Biochemist: The target is a bacterial (S)-ureidoglycine aminohydrolase cupin domain-containing protein: MSKFIAITGGGPREEKAVDADRLVEGSPRTVSTLEYTRDDKIFAGEWSATAGAWRVKYEEWEFCHVLEGVCELVPDDGAPVRYVEGDSFIIEPGFSGVWRVIEPMRKRYVVQFF

The starting binder is a nanobody, numbered sequentially along its chain: QVQLQESGGGLVQPGGSLRLSCAASGFTSIFALESWVRQAPGEGREWVSFISVATGRAYYADSVKGRFTIARDNVKNTLYLLMDSLKSDDTAVYYCAKRDYDINGGPDYYWGQGTQVTVSS

The two are predicted to dock like this:
């Protein structure tokens, strides 16, 4: 196995709608790829979504890098934060709020489950 | 909506074997971990085994290593637990469970209703 792995939007792919019980706005659909895993606890790949908003509650750690589009993270206990193409951010375990996709977006991600 | 249905439990003598099945309906994420968890009378739930949908890699609790085998049939969307060399302290209700992962939503957890395994002479 190579000791360096590119993230290109390839690999196993999953497309789905956001579950109705989490939906806040619109009818967003997501596409994810799984391009890397370590010990079945760390995953990396690309993700895209159409416009809409849904509730989230993170038990995982996640790094995000926005490749295109516009999103907001809306914490239950704070002000919304907007992210655009070229931005990177981390979501810590325990975040609770709304993921809002304002313009259809695509990102690279690394997540870690504990 | 994922629904899980266990089957295959029953009464068996010590040293015997059983195969548990868990049929899943609905979508299965490539990020999912599928597992067997058991609960003996008066005890909390105890993790037994899990398998990664993405890699097929299996993991076992020390108490069952070498005796139990977890496997997944991707075509039938069915999870199995092959139990050999059963002992009386394997007596429990066995649940299949799934941790499905939504990259931007956090995990979703699904549980079956359980199937009883009783090991007694």
């Amino acid at each position: 196995m190579s000791k360096f792995i590119a993230i290109t939007g390839g690999g196993p792919r999953e497309e789905k709608a956001v579950d109705a019980d989490r939906l806040v706005e619109g009818s967003p659909r997501t596409v994810s790829t799984l391009e890397y895993t370590r010990d079945d606890k760390i995953f990396a790949g690309e993700w895209s979504a159409t416009a809409g908003a849904w509730r989230v509650k993170y038990e995982e750690w996640e790094f995000c890098h926005v490749l295109e589009g516009v999103c907001e993270l809306v914490p239950d206990d704070g002000a919304p934060v907007r992210y655009v193409e070229g931005d990177s951010f981390i979501i810590e375990p325990g975040f609770s709020g709304v993921w809002r996709v304002i313009e259809p977006m695509r990102k690279r991600y690394v997540v870690q489950f504990f | 909506q994922v629904q899980l249905q266990e089957s295959g439990g029953g009464l068996v003598q010590p040293g015997g074997s059983l195969r548990l099945s868990c049929a899943a309906s609905g979508f299965t994420s490539i990020f999912a971990l599928e597992s067997w968890v058991r609960q003996a009378p008066g005890e909390g739930r105890e993790w037994v085994s899990f398998i990664s949908v993405a890699t097929g890699r299996a993991y076992y609790a020390d108490s069952v290593k070498g005796r139990f085998t977890i496997a997944r049939d991707n075509v039938k969307n069915t999870l199995y637990l092959l139990m050999d060399s059963l002992k009386s302290d394997d007596t429990a209700v066995y649940y299949c469970a799934k941790r499905d992962y939504d990259i931007n939503g956090g995990p979703d957890y699904y549980w079956g209703q359980g199937t009883q395994v009783t090991v007694s002479s």

What does the site look like?

Structural biologist: It is mostly strands, which carry the target's hydrophobic L34, F43, W47, W99, Y109, V111 and F113 among charged residues such as E14, K16, E62 and K107. Loops add the acidic D19, D40, E59 and E60, and a helix adds R22. All structures and binding effects here are computed, not measured.

Biochemist: What does N104→Y do in the binder's CDR3?

Structural biologist: It comes out behind the starting design in the prediction. A small amide becomes a bulky aromatic ring, but neither binder can be placed reliably on the target, so contacts cannot explain the loss.

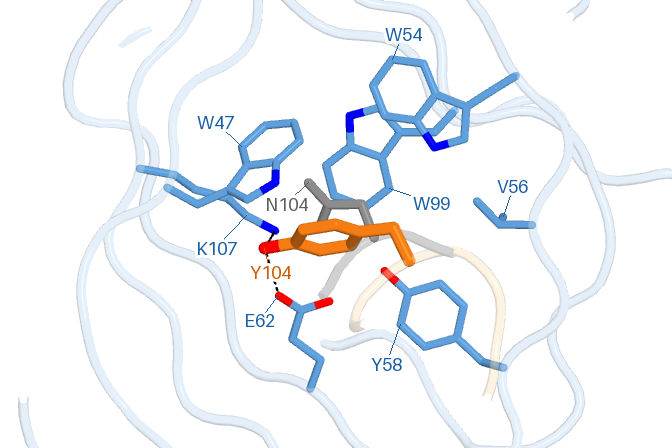
N104→Y, with the old side chain in gray, the new one in orange and target residues, including W47, W99 and K107, in blue. These views use one predicted model apiece and draw its polar contacts as dashes; the text follows the consensus of the predictions, so the two can differ.

Biochemist: And N104→I at the same position?

Structural biologist: That is also predicted to weaken binding. Isoleucine replaces hydrogen-bonding groups with a branched hydrocarbon. The pose remains uncertain, and the starting design is still the current lead.

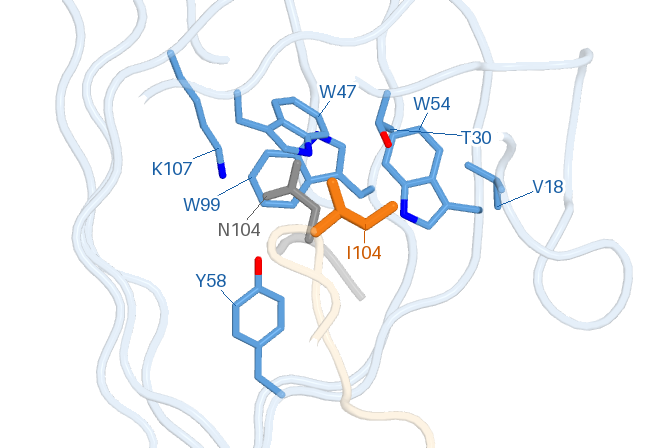
N104→I with target residues including W47, W54, Y58 and W99.

Biochemist: What about F27→N + G105→W?

Structural biologist: Predicted affinity is lower. CDR1 loses an aromatic ring, while CDR3 gains one in place of a flexible glycine. Without a dependable pose or separate variants, the cause stays open.

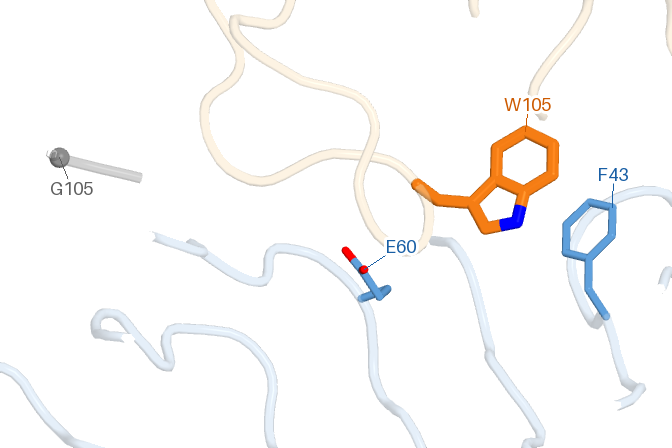
G105→W with target F43 and E60, the old binder superimposed on the new pose.

Biochemist: How does R57→L + Y101→L fare?

Structural biologist: Predicted binding is essentially unchanged. This variant does settle into a pose, with L101 in CDR3 against target F43 and F113, and L57 in CDR2 lacking a consistent partner. Leucine suits those rings chemically, but the pair brings no advantage and is not kept.

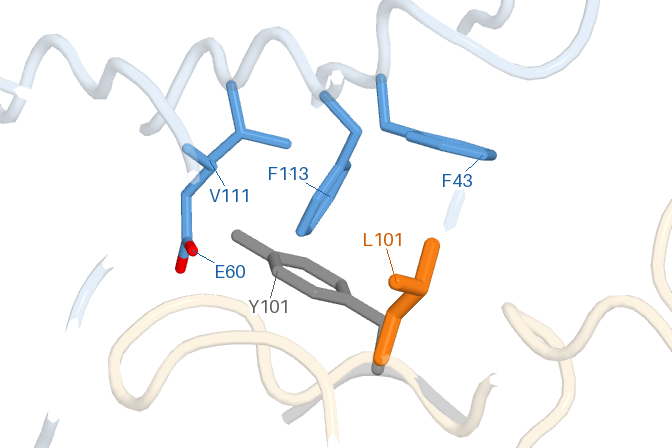
Y101→L with target F43, E60, V111 and F113.

Biochemist: What happens with D102→Q?

Structural biologist: It gives a large predicted gain and becomes the current lead. Unlike the starting design, it has a defined pose, with Q102 in CDR3 resting against target K16. Aspartate might seem the natural partner for lysine, but target E14 and D19 are also nearby. A longer, neutral side chain may reach K16 without being repelled by those acids.

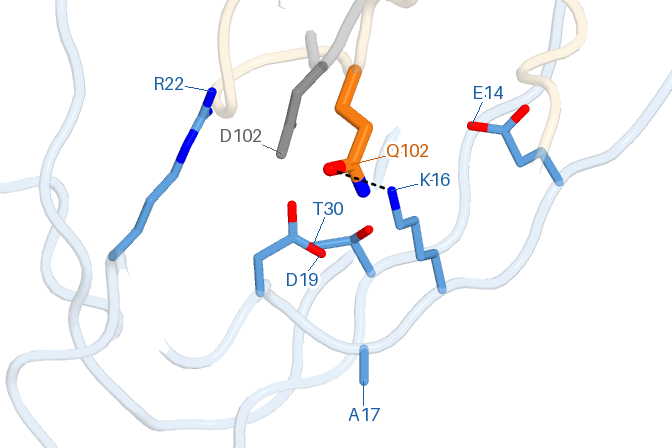
D102→Q with target residues including E14, K16, D19 and R22.

Biochemist: With Q102 in place, what does S52→F + R57→L do?

Structural biologist: The modelled interface deteriorates sharply, and the pose becomes unreliable. In the current lead, both CDR2 residues engage target D40, S52 through a hydrogen bond and R57 through a salt bridge. Phenylalanine and leucine can supply neither, which probably leaves the carboxylate short of polar partners.

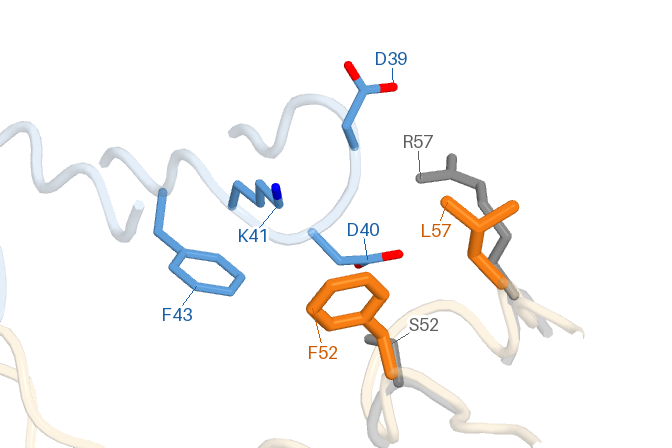
S52→F + R57→L superimposed on the earlier pose, with target D39, D40, K41 and F43.

Biochemist: And S29→M + Y109→W?

Structural biologist: It comes out far behind in the prediction. Binder S29 in CDR1 hydrogen-bonds to target E14, and binder Y109 in CDR3 lies against target E59 and hydrogen-bonds to it. The variant has no trustworthy placement. Both mutations remove a hydroxyl facing an acid, so either could be responsible.

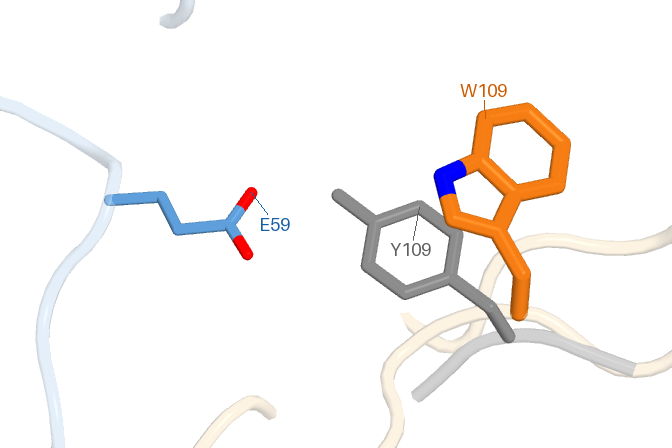
Binder Y109→W superimposed on the earlier pose, with target E59.

Biochemist: What comes of I103→L + P107→S, both in CDR3?

Structural biologist: A large predicted loss, with no settled pose. Binder I103 nestles among target W47, Y109 and V111, its backbone hydrogen-bonded to W47, while binder P107 leans on target E59. Leucine keeps the hydrophobicity but moves the branch, and serine frees a backbone that proline restrains. Altered fit, a looser loop or both may be at work.

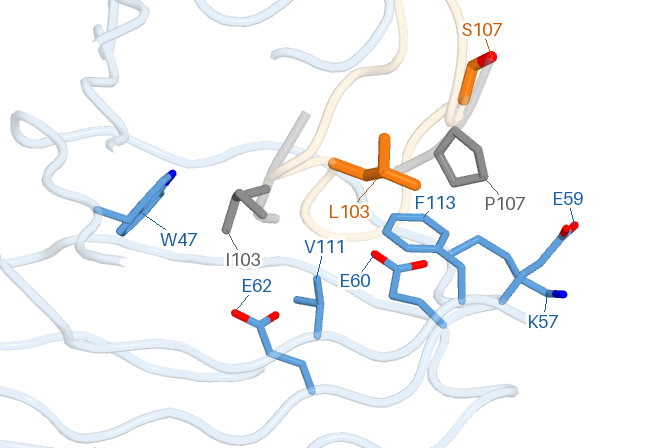
I103→L + P107→S with target residues including W47, E59, V111 and F113.

Biochemist: How about I30→E + D108→Q?

Structural biologist: Predicted affinity is much lower, and the new contacts cannot be assigned. In the current lead, I30 in CDR1 sits against target P12 and E14, with a backbone hydrogen bond to E14, so glutamate would put acid beside acid. D108 in CDR3 is near target D19, a like charge, but forms a salt bridge with target R22. Glutamine would remove that attraction along with the repulsion.

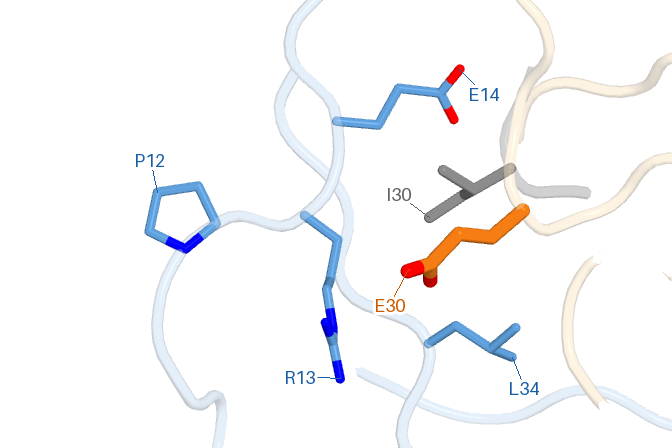
I30→E with target P12, R13, E14 and L34.

Biochemist: What does T55→S + G106→D give?

Structural biologist: It is predicted to weaken binding greatly, leaving the pose unresolved. T55 in CDR2 hydrogen-bonds to target D40, as serine could in principle. G106 in CDR3 only grazes target R22, K57 and E60. Aspartate there might crowd the loop or repel E60, though its effect is not isolated.

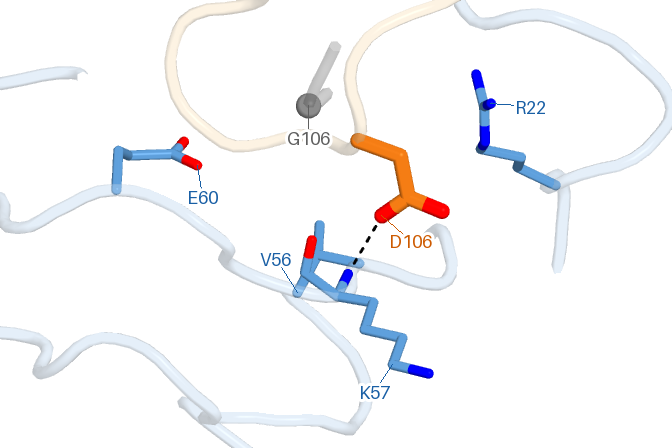
G106→D with target R22, V56, K57 and E60.

Biochemist: And S29→R + G106→V?

Structural biologist: This pair falls far behind in the prediction, again without a reliable pose. Arginine replaces the short binder hydroxyl that bonds to target E14, and valine adds a branched side chain near target R22, K57 and E60. Any attraction between arginine and E14 seems insufficient to offset the added bulk or lost flexibility.

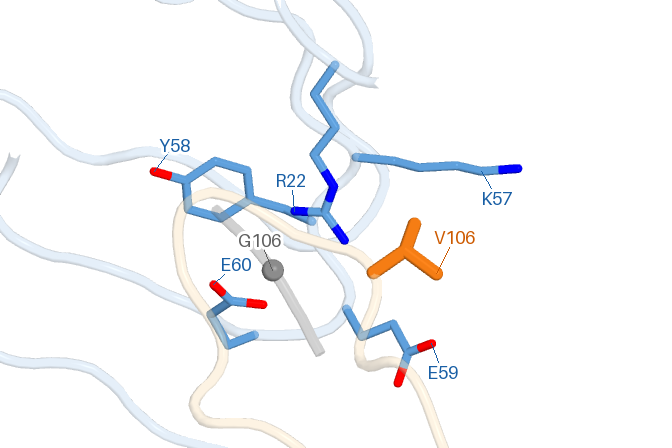
G106→V superimposed on the earlier pose, with target residues including R22, K57 and E60.

Biochemist: What is the result for F31→L + Y101→F?

Structural biologist: The modelled interface deteriorates greatly. F31 in CDR1 touches target S32, L34 and F43, whereas leucine reaches only L34. At binder position 101, phenylalanine keeps the contact with target F113 but loses tyrosine's hydrogen bond and packing with target E60. Elsewhere, binder Y59 leaves target D40, and binder N104 loses its hydrogen bond to target E62. Both mutations shed contacts, so both may contribute.

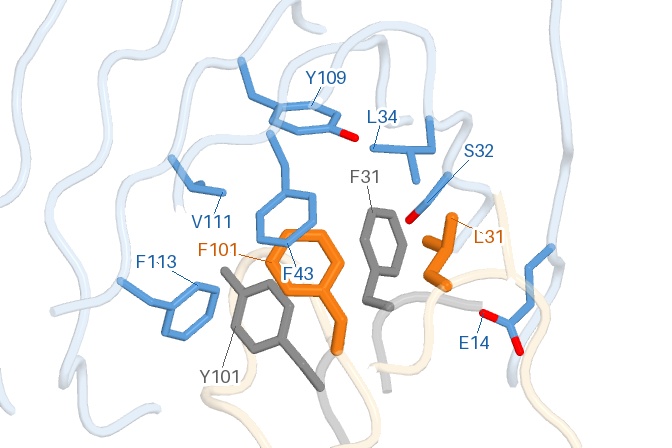
F31→L + Y101→F with target residues including S32, L34, F43 and F113.

Biochemist: How does I103→Q + G106→Q compare?

Structural biologist: It is a heavy predicted loss, and the binder's placement becomes uncertain. One glutamine would put a polar amide where isoleucine meets target W47, Y109 and V111. The other adds a long side chain where glycine just brushes the target. Either change could plausibly unsettle CDR3.

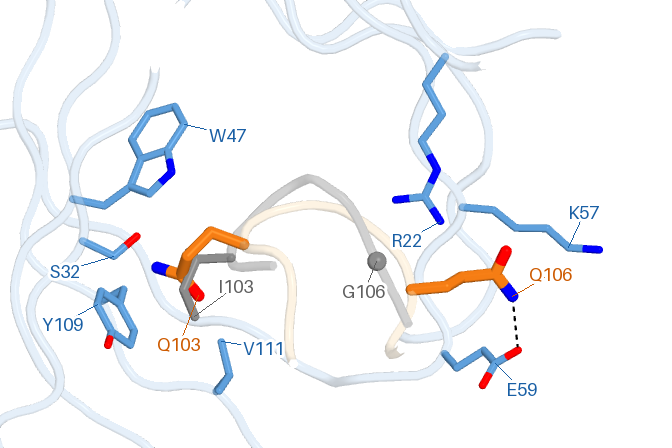
I103→Q + G106→Q with target residues including R22, W47, Y109 and V111.

Biochemist: What about T55→Y + D108→L?

Structural biologist: Predicted affinity is lower. Binder Y55 gives up threonine's hydrogen bond to target D40, instead lying against target P12, L34 and T37 and bonding to the L34 backbone. Binder L33 also gains contact with D40. However, binder L108 only skims target D19, and the salt bridge to target R22 is gone. The new packing apparently does not repay the lost polar interactions.

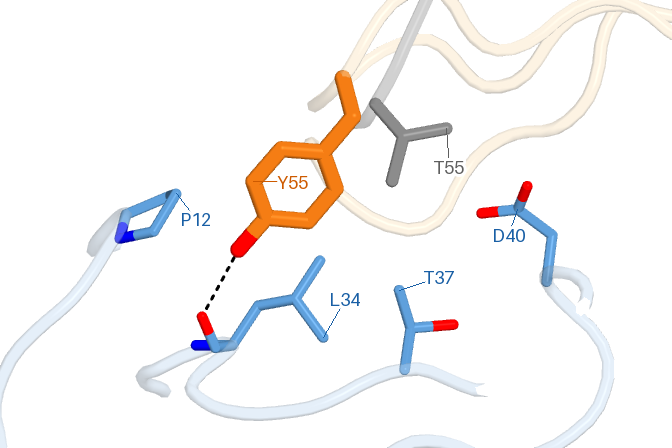
T55→Y with target P12, L34, T37 and D40.

Biochemist: And R99→W + N104→I in CDR3?

Structural biologist: That comes out far behind in the prediction, with no dependable pose. Binder R99 rests on target F113. Binder N104 sits against target W47 and W99, hydrogen-bonds to target Y58, E62 and K107, and bonds through its backbone to target W54. Isoleucine's side chain cannot serve those polar partners, although the new tryptophan may also interfere.

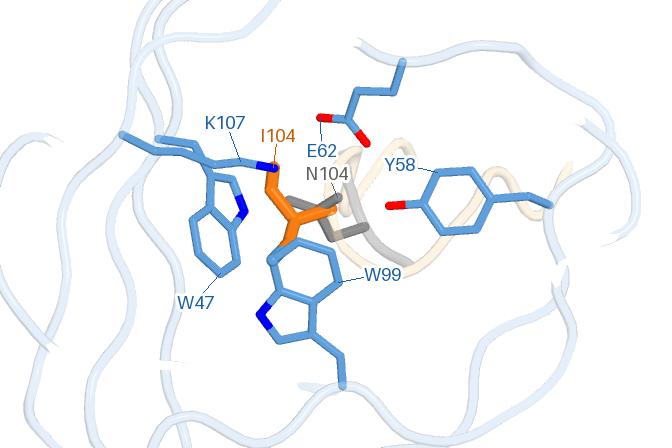
N104→I with target W47, Y58, E62, W99 and K107.

Biochemist: What does N104→K do alone?

Structural biologist: It is predicted to weaken binding severely, and the pose is no longer defined. Lysine could in principle pair with target E62, but it is probably too long for asparagine's place beside the two target tryptophans. It would also bring a positive charge near target K107.

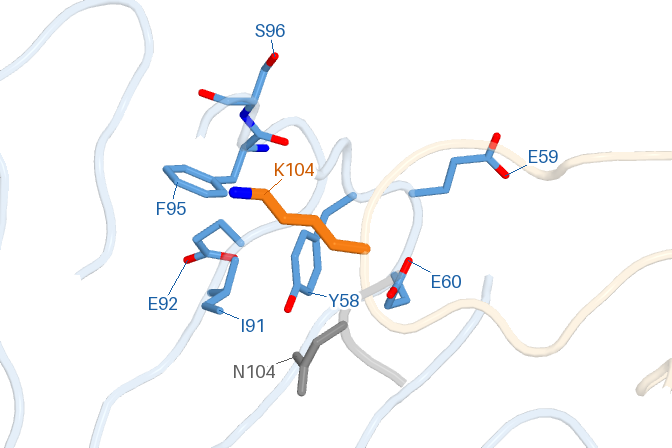
N104→K superimposed on the earlier pose, with target residues including Y58, E59, E60 and F95.

Biochemist: How does Q102→N fare?

Structural biologist: It is a predicted loss, so Q102 stays. The shorter amide hydrogen-bonds to target K16 in place of glutamine's packing. Binder F31 gains contact with target E14, while binder N104 loses its bond to target E62. Since both aspartate and asparagine trail glutamine, reach seems to matter here, and neutrality alone is not enough.

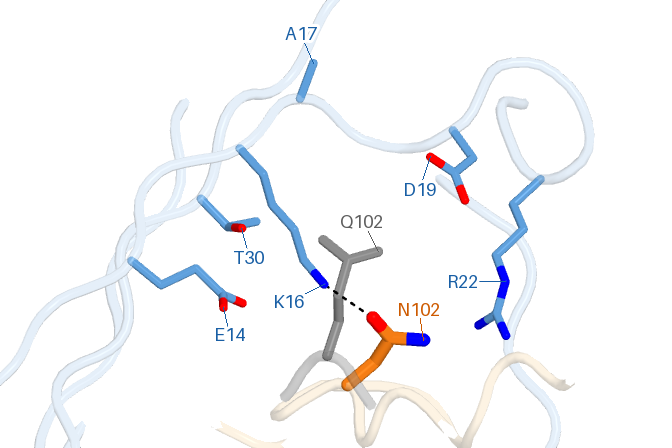
Q102→N with target residues including E14, K16 and D19.

Biochemist: And L33→R + N104→S?

Structural biologist: The modelled interface improves, making this the current lead. L33 in CDR1 has only a glancing contact with target D40, and R33 has no persistent partner. Binder S104 keeps the contacts with target W47 and W99, the backbone bond to W54 and the hydrogen bond to K107, but drops those to Y58 and E62. The contacts alone do not explain the gain. Serine may fit more easily, or arginine may complement the acidic surface from a distance, but neither mutation is tested alone.

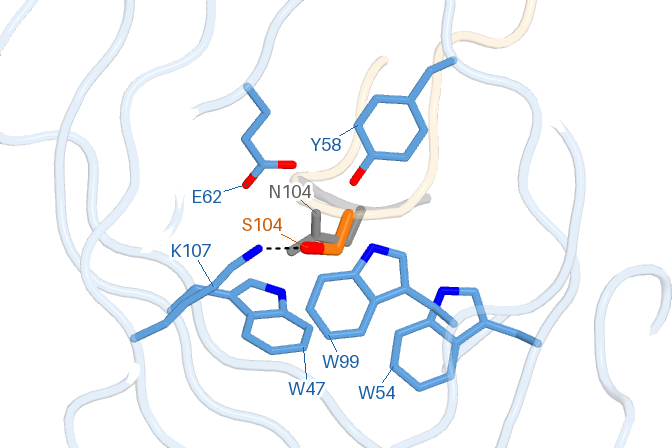
N104→S with target W47, W54, Y58, E62, W99 and K107.

Biochemist: Which design is best overall?

Structural biologist: The one carrying L33→R + D102→Q + N104→S. It comes out far ahead of the start in the prediction, with moderate confidence in its modelled interface. Its sequence is: QVQLQESGGGLVQPGGSLRLSCAASGFTSIFARESWVRQAPGEGREWVSFISVATGRAYYADSVKGRFTIARDNVKNTLYLLMDSLKSDDTAVYYCAKRDYQISGGPDYYWGQGTQVTVSS

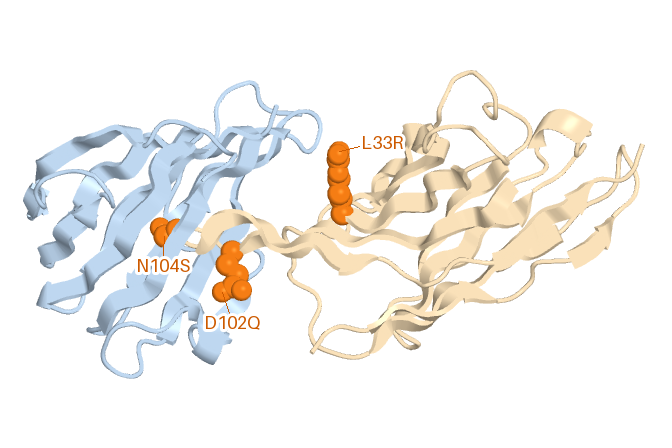
The final complex, with the target in pale blue, the binder in pale orange and the side chains that differ from the start as orange spheres.

Biochemist: So what does this target want from a binder?

Structural biologist: The predictions favor a CDR3 that combines hydrophobic fit with well-sized polar residues. The clearest evidence is for glutamine at 102, against target K16. Beside it, I103 covers target W47, Y109 and V111, and position 104 appears to need a small polar side chain, serine or asparagine. Binder Y101 offers a ring to target F113 and a hydroxyl to E60, binder D108 pairs with target R22, and binder Y109 bonds to target E59.

In CDR1, the favored design uses F27, I30 and F31 for packing and S29 to bond to target E14. In CDR2, it surrounds target D40 with the polar groups of S52, T55, R57 and Y59.

The predictions argue against shortening 102 and against tyrosine, isoleucine or lysine at 104. They also disfavor replacing G106 or I103, shrinking F31, placing an acid at 30, or stripping polar partners from the target's acids, though those warnings rest on paired mutations and are less certain for any single position.